# Substitutions in an antibody Fv against a Fusarium stress responsive A/B barrel domain

A glutamate on a helix of the Fusarium stress responsive A/B barrel domain meets the backbone of an antibody loop, at the heart of a mostly helical site. The binder is an Fv with a heavy chain (HC) and a light chain (LC). All structures and binding changes here come from computation, not laboratory measurement.

Target sequence: MSQPIYRVTLFKIPREEDQQKVLDIYNSMPPRVLKGRRPYVRLVTVGKPKPDQRAQGFTVAAVSRFDTPDDMAFYDNECPCHAELKTFAKSVHEGMVMVYFDNELLSI

Starting design: VH: EVQLQQSGPELVKPGASVKISCKASGYTFTYYAMNWVKQSHGKNLEWIGLIIPYNDKTRYNQKFKGKATLTVDKSSRTAYMELLSLTSEDSAVYYCARSFLLLMIFNVWGAGTTVTVSS VL: DIQMTQTTSSLSASLGDRVTISCRASQDIRNHLHWYQQKPDGTVNLLIFYAKNLQSGVPSRFSGSGSGTDYSLTISNLEQEDIATYFCQQGLEEPVTFGGGTKLEIK

A model of the two together, with the target as the first chain:
């Protein structure tokens, strides 16, 4: 019905132990990010970018999906799991990028 | 408003056990960990352990294994700590404190429960 | 276990002073260092997390600094309400451990 929102988040996190901690926080989310029985965020994938100069120093990448803008707002403003992520990432990252968009890829 | 309301003072005899409570309000109880901290003689703070209400998993400071048992009741949003085989060394103020699941930052504290073990 | 040392157990200072409280870890804790204030009535509040980040609602006269094994809490323009004991805590490894506390008194 409503079009899902895709979100890409990139962090510049220099220490490998800190990169892994961010991944651990993301991996802790899926069983808990529910409104009742419906997830308000789906973590499509999370990982460490491979070495490449075009990566411009980003070391953690996450792709997430929200069914509605209200779900993304809840994730941003009210989700304790995301609050934990932001608290840690703020302490260790040297830069971040976040973009979100509708899927414009036409299916067959 | 986030609050942790702890049960009142306890006066107990050596060898007995005591169970103290910490009732949470103002946040989603299952999204955070509940920690317990002992303060001896108004000075030394020691982490006892934590419990994760979501799945009832516990982690203990090795020093307190066998002394403390942590439980939760999700329906009443209450955490409990039971102290066993009490001695005078267990006389202290005991705090509950909320943390994130993976970040050991105690961002909300209860007012403390004084346990006095009389000889 | 990681030991946290606050070598100064008490300080006396005057209103309006700048006070620095030190905390040392027995090993590198990679800024996993948090500061707490315990008021005389026993109320405990988080002040600083991850060495230098101010908790919401904490006055800007509080600041944290340091890295590696050596960390400091600074209180500028000391006020009467700052009478308290200040504890550092490492959150890098379990068991999490606290410094012995620094009691701040106003003369």
């Amino acid at each position: 019905m409503s079009q899902p929102i895709y979100r890409v988040t990139l962090f510049k996190i220099p220490r490998e132990e800190d990169q892994q901690k961010v991944l651990d926080i993301y991996n802790s989310m899926p069983p808990r990010v529910l409104k009742g029985r419906r997830p308000y965020v789906r973590l499509v994938t999370v990982g460490k970018p491979k070495p490449d100069q075009r990566a411009q120093g980003f070391t953690v990448a996450a792709v997430s999906r929200f069914d509605t803008p209200d779900d993304m707002a809840f994730y941003d403003n009210e989700c304790p799991c995301h609050a934990e992520l932001k608290t840690f990432a703020k302490s260790v990252h040297e830069g971040m990028v976040m973009v979100y968009f509708d899927n414009e890829l036409l299916s067959i | 408003e986030v609050q942790l309301q702890q049960s009142g003072p306890e006066l107990v005899k050596p060898g007995a056990s005591v169970k103290i409570s910490c009732k949470a309000s103002g946040y989603t109880f299952t999204y955070y960990a509940m920690n317990w901290v002992k303060q001896s003689h108004g000075k030394n703070l020691e982490w006892i352990g934590l419990i994760i209400p979501y799945n009832d998993k516990t982690r203990y400071n090795q020093k307190f294994k066998g002394k403390a048992t942590l439980t939760v009741d999700k329906s009443s949003r209450t955490a409990y700590m039971e102290l066993l085989s009490l001695t005078s060394e267990d006389s202290a103020v005991y705090y509950c404190a909320r943390s994130f699941l993976l970040l050991m930052i105690f961002n909300v504290w209860g007012a403390g429960t004084t346990v006095t073990v009389s000889s | 276990d990681i030991q946290m040392t606050q070598t100064t157990s008490s300080l006396s200072a005057s209103l309006g002073d700048r006070v620095t409280i030190s905390c040392r870890a027995s090993q590198d804790i990679r800024n996993h260092l948090h500061w707490y204030q315990q008021k005389p009535d026993g109320t405990v509040n988080l002040l600083i997390f991850y060495a230098k980040n101010l908790q919401s609602g904490v006055p800007s006269r509080f600041s944290g600094s340091g890295s590696g094994t050596d960390y400091s809490l600074t209180i500028s323009n000391l006020e009467q309400e700052d009478i308290a004991t200040y504890f550092c805590q490492q959150g890098l490894e379990e068991p999490v451990t606290f410094g012995g506390g620094t009691k701040l008194e106003i003369k």

Numbering runs sequentially along each chain. Binder residues carry HC or LC, and all others belong to the target.

That glutamate, Glu84, initially hydrogen-bonds to the backbone of HC Leu101, HC Leu102 and HC Leu103 in CDR-H3. Each trial is compared with the baseline, the best design so far.

## Trial 1: HC L101F

Claim: the HC L101F variant and the baseline are predicted to bind about equally. True or false?

Result: False; predicted binding is worse. Like leucine, HC Phe101 rests against Arg32 and bonds to Glu84 through its backbone. Next door, HC Leu102 trades its packing against Glu84 for Ile25, suggesting that the bulkier ring nudges the loop. The baseline stands.

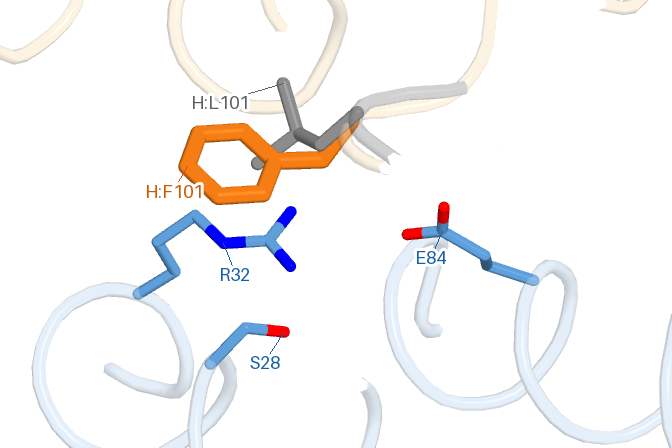
HC L101F, with the old side chain in gray, the new one in orange, and target Ser28, Arg32 and Glu84 in blue. Each close-up shows one of several predicted models, with close polar atoms joined by dashes; the description keeps to bonds found in a majority of the models.

## Trial 2: HC L103F

Would you expect HC L103F to destabilise the complex?

Result: Yes, it is predicted to be greatly destabilised. HC Leu103 nestles among Glu84, Thr87 and Phe88, where a rigid aromatic ring may not fit. The variant cannot be placed reliably on the target, so its contacts are unknown. Leucine stays.

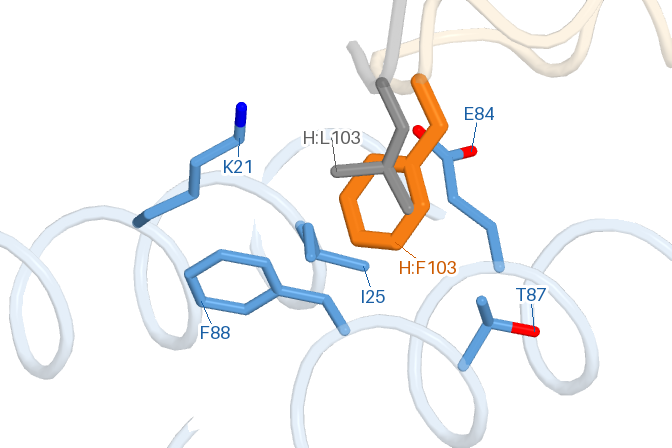
HC L103F near target Glu84, Thr87 and Phe88.

## Trial 3: HC L102K and HC L103F

Assume HC L102K and HC L103F are introduced together. Is binding predicted to drop?

Result: Yes, it is predicted to drop sharply. HC Leu102 lies against Asp24 and Glu84, its backbone bonded to Lys21 and Glu84. Lysine might seem to suit the acidic neighbours, but it fails to rescue HC L103F, and no dependable binding arrangement emerges. Neither substitution is kept.

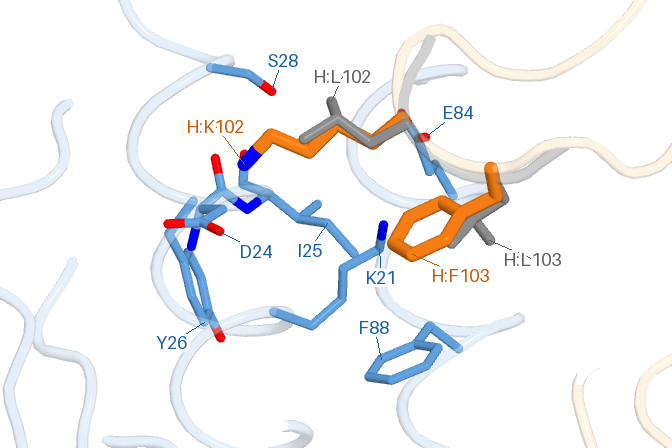
HC L102K and HC L103F laid onto the baseline pose, near target Lys21, Asp24, Glu84 and Phe88.

## Trial 4: HC Y31G and LC E93T

Could HC Y31G with LC E93T cost the binder some of its grip?

Result: No, the predicted grip tightens. In CDR-H1, HC Tyr31 hydrogen-bonds to the backbone of Arg32 and Leu34 and leans on Arg32 and Pro80. Glycine offers just a bond from its own backbone to Arg32. LC position 93, in CDR-L3, has no lasting target contact before or after. The contacts do not explain the gain, and this trial cannot apportion the credit. Both substitutions enter the baseline.

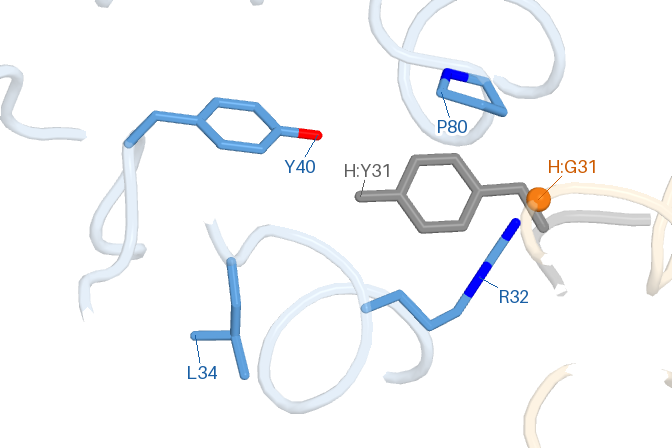
HC Y31G near target Arg32, Leu34, Tyr40 and Pro80.

## Trial 5: HC Y54T

Is complex formation favoured or disfavoured by HC Y54T?

Result: Neither; predicted formation is about the same. HC Tyr54 in CDR-H2 touches Arg32. Threonine loses that contact, and the backbone bond from HC Gly31 to Arg32 also disappears, so both interactions seem dispensable. The baseline keeps tyrosine.

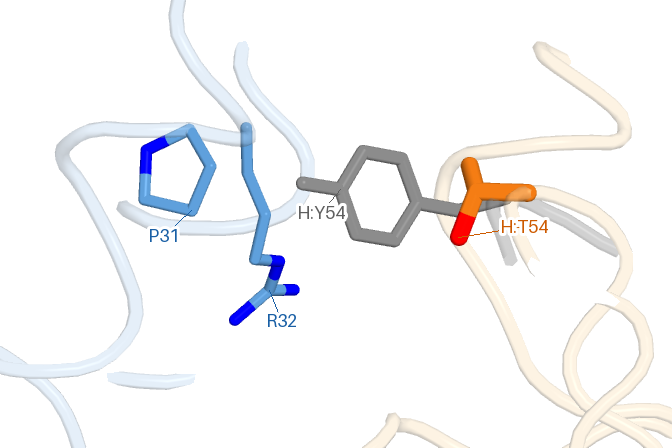
HC Y54T near target Pro31 and Arg32.

## Trial 6: HC G31V and LC Y50S

For HC G31V with LC Y50S, in which direction does binding move, if at all?

Result: Downward; predicted binding deteriorates greatly. HC Val31 keeps the backbone bond to Arg32 and adds packing against Arg32 and Pro80. In CDR-L2, LC Ser50 loses the tyrosine's contacts with Phe88 and Ser91.

LC His32 now reaches Phe88, but packing is lost between HC Phe100 and Thr87, HC Leu102 and Glu84, and LC Arg30 and Glu17. Such scattered changes suggest a shift across the interface. The pair is discarded.

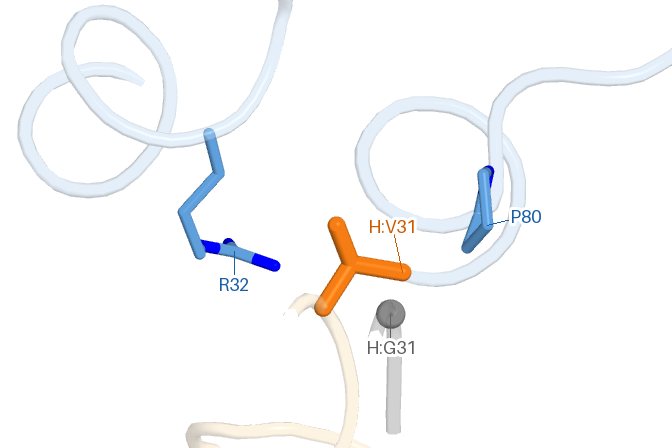
HC G31V near target Arg32 and Pro80.

## Trial 7: HC Y54S and HC L101R

Claim: the variant with HC Y54S and HC L101R is predicted to bind about as well as the baseline. True or false?

Result: False; predicted binding is far worse. HC Arg101 keeps the leucine's contacts but brings a positive charge close to Arg32. HC Ser54 loses touch with Arg32, and HC Leu102 with Asp24. Since HC Y54T is tolerated, charge repulsion is the likelier cause, though neither substitution is tested alone. Neither is kept.

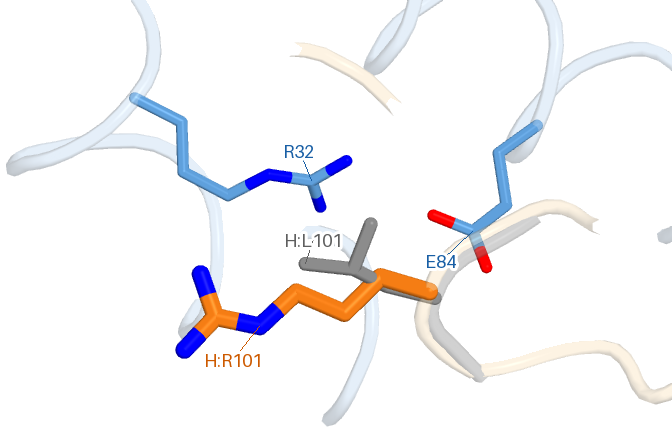
HC L101R near target Arg32 and Glu84.

## Trial 8: HC F100L

Would you expect HC F100L to make the complex less stable?

Result: Yes, a large loss of stability is predicted. HC Phe100 in CDR-H3 spans Ala83, Glu84 and Thr87. The leucine variant yields no trustworthy placement, which suggests that this helical surface needs a broad, flat ring and that hydrophobicity alone is insufficient. Phenylalanine stays.

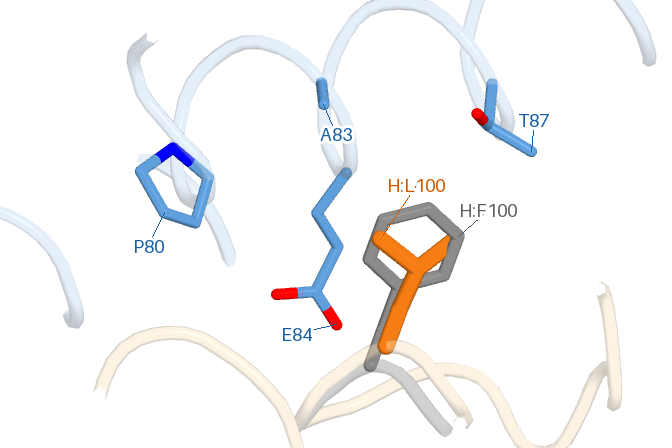
HC F100L near target Pro80, Ala83, Glu84 and Thr87.

## Trial 9: HC G31V

Assume HC G31V is introduced alone. Is binding predicted to drop?

Result: Yes, it is predicted to drop. Valine retains the backbone bond to Arg32 and adds contact with Pro80, so the contacts do not account for the loss. The loop may prefer a shape that glycine adopts more easily. The drop is smaller than in trial 6, implying that LC Y50S adds harm there. Glycine stays.

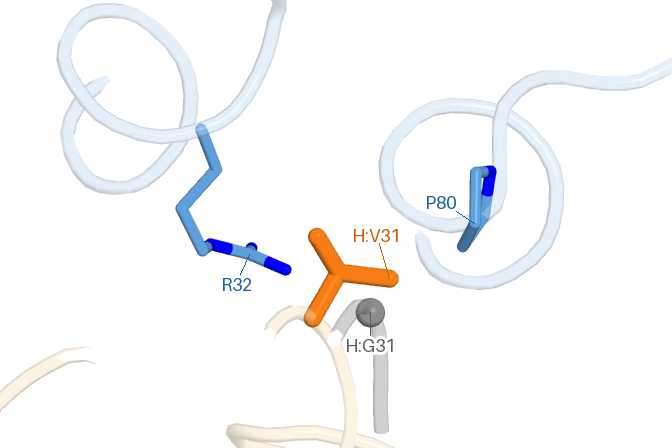
HC G31V beside target Arg32 and Pro80.

## Trial 10: LC Y50T

Could LC Y50T cost the binder some of its hold on the target?

Result: Yes, the modelled hold loosens. LC Thr50 still touches Ser91 but no longer reaches Phe88, and HC Leu102 parts from Asp24. Both small replacements tried here give up Phe88, so contact between the aromatic rings probably matters. Tyrosine is retained.

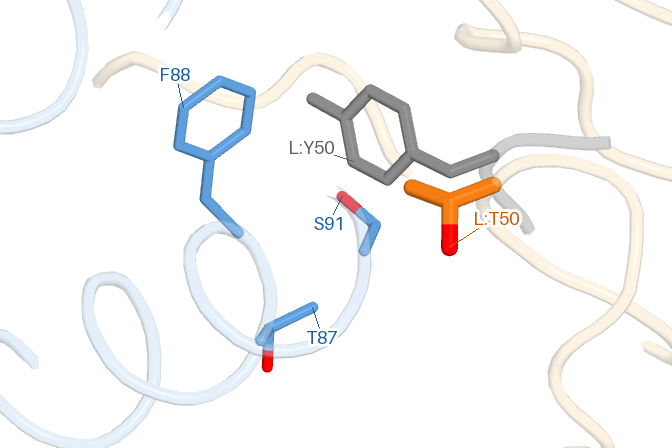
LC Y50T near target Thr87, Phe88 and Ser91.

## Trial 11: HC F100P

Does HC F100P favour or disfavour complex formation?

Result: Formation is predicted to be strongly disfavoured. HC Pro100 touches only Glu84, giving up Ala83 and Thr87. Proline also constrains the backbone, but the similar outcome with leucine points to the missing aromatic ring as the common cause. The baseline is unchanged.

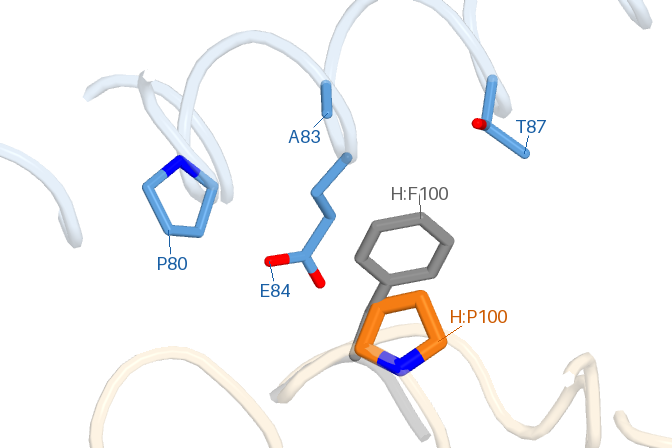
HC F100P near target Pro80, Ala83, Glu84 and Thr87.

## Trial 12: HC L101P

For HC L101P, what is the direction of any change in binding?

Result: Upward; predicted binding improves. HC Pro101 still rests against Arg32 but, lacking an amide hydrogen, loses the backbone bond to Glu84. The bond from HC Gly31 to Arg32 and the contact of HC Leu102 with Asp24 also go. These losses cannot explain a gain; proline may instead hold CDR-H3 in a shape suited to the site. HC L101P joins the baseline.

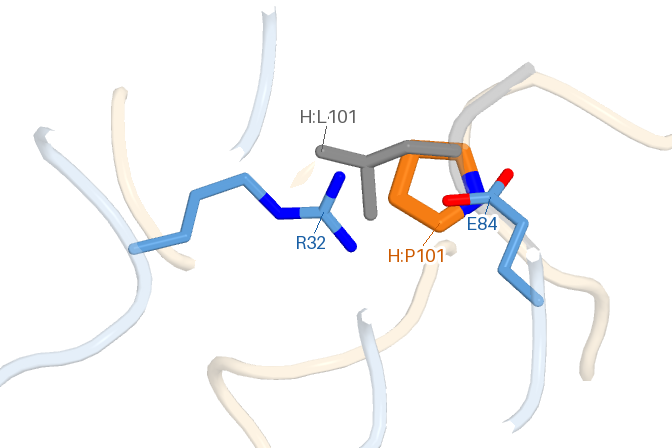
HC L101P near target Arg32 and Glu84.

## Trial 13: HC L102F

Claim: HC L102F leaves predicted binding about equal to the baseline's. True or false?

Result: False; the variant is predicted to bind worse. In this baseline, HC Leu102 sits against Ile25 and Glu84. Phenylalanine preserves the backbone bonds to Lys21 and Glu84 but exchanges Ile25 for Ser28, plausibly a poorer partner for a hydrophobic side chain. New contacts from HC Thr28 to Pro80 and HC Gly31 to Arg32 do not compensate. Leucine stays.

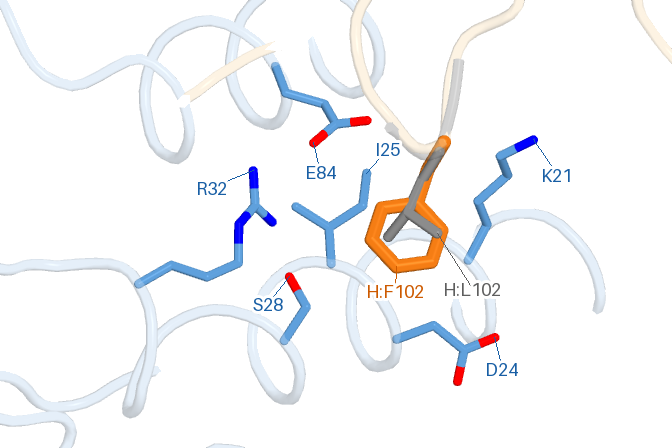
HC L102F near target Lys21, Ile25, Ser28 and Glu84.

## Trial 14: HC M104P

Would you expect HC M104P to destabilise the complex?

Result: No, predicted stability stays about level. Neither methionine nor proline makes sustained contact with the target from this CDR-H3 position, which may explain the tolerance. Methionine remains in the baseline.

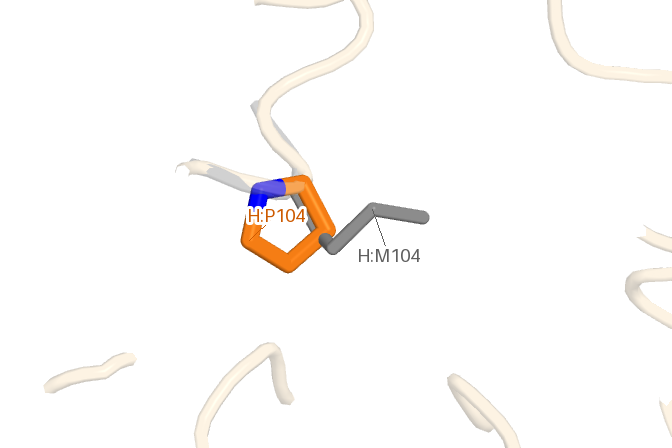
HC M104P, with no target residue close enough to be drawn.

## Trial 15: HC G31Y

Assume HC G31Y restores the original tyrosine. Is binding predicted to drop?

Result: Yes, a drop is predicted. HC Gly31 now only grazes Arg32 and Pro80. Tyrosine presses against both and hydrogen-bonds with Arg32, yet HC Leu102 loses its packing against Glu84. As valine also fares worse, a side chain here may hinder the best seating of the loops. With LC Thr93 held constant, this reversal supports a benefit from glycine itself, which is kept.

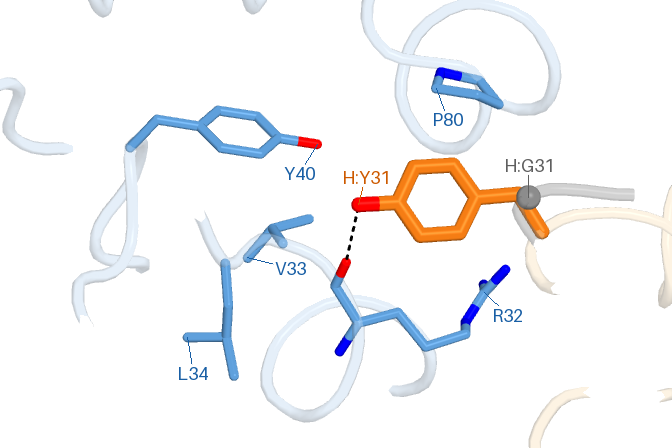
HC G31Y near target Arg32, Leu34 and Pro80.

## Trial 16: HC L102K and HC L103N

Could HC L102K with HC L103N cost the binder some of its grip?

Result: Yes, the predicted grip loosens greatly. The leucines cover a partly hydrophobic surface formed by Ile25, Glu84, Thr87 and Phe88. Charged and polar replacements probably suit it poorly, although the variant's position is too uncertain to read contacts from, and the two effects cannot be separated. Neither substitution is adopted.

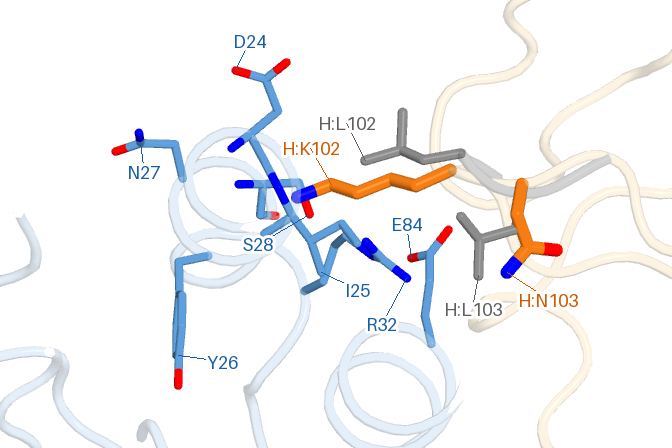
HC L102K and HC L103N laid onto the baseline pose, near target Asp24, Ile25, Ser28 and Glu84.

## The final design

The best design is the baseline from trial 12, carrying HC Y31G, HC L101P and LC E93T. It is predicted to bind far better than the starting design, and its interface is modelled with confidence.

Final sequence: VH: EVQLQQSGPELVKPGASVKISCKASGYTFTGYAMNWVKQSHGKNLEWIGLIIPYNDKTRYNQKFKGKATLTVDKSSRTAYMELLSLTSEDSAVYYCARSFPLLMIFNVWGAGTTVTVSS VL: DIQMTQTTSSLSASLGDRVTISCRASQDIRNHLHWYQQKPDGTVNLLIFYAKNLQSGVPSRFSGSGSGTDYSLTISNLEQEDIATYFCQQGLTEPVTFGGGTKLEIK

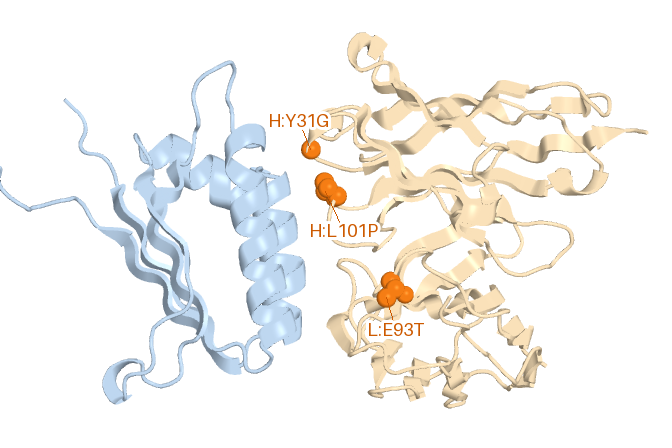
The whole final complex, with the target in pale blue, the binder in pale orange, and side chains that differ from the start as orange spheres.

## What this target wants from a binder

The predictions favour an interface centred on CDR-H3. It has an aromatic HC Phe100 across Ala83, Glu84 and Thr87, with HC Leu102 against Ile25 and HC Leu103 against Thr87 and Phe88, both leucines offering their backbones to Glu84. The ring of LC Tyr50 extends the interface over Phe88 and Ser91.

Near Arg32, the predictions favour HC Gly31 and HC Pro101, perhaps because loop shape matters more there than extra contacts. HC position 54 tolerates threonine and HC position 104 tolerates proline, without gain.

They argue against removing the aromatic rings at HC 100 or LC 50, placing phenylalanine at HC 101, 102 or 103, and adding bulk at HC 31. On the weaker evidence of paired substitutions, they also disfavour a positive charge at HC 101 beside Arg32, and polar replacements for HC Leu102 and HC Leu103.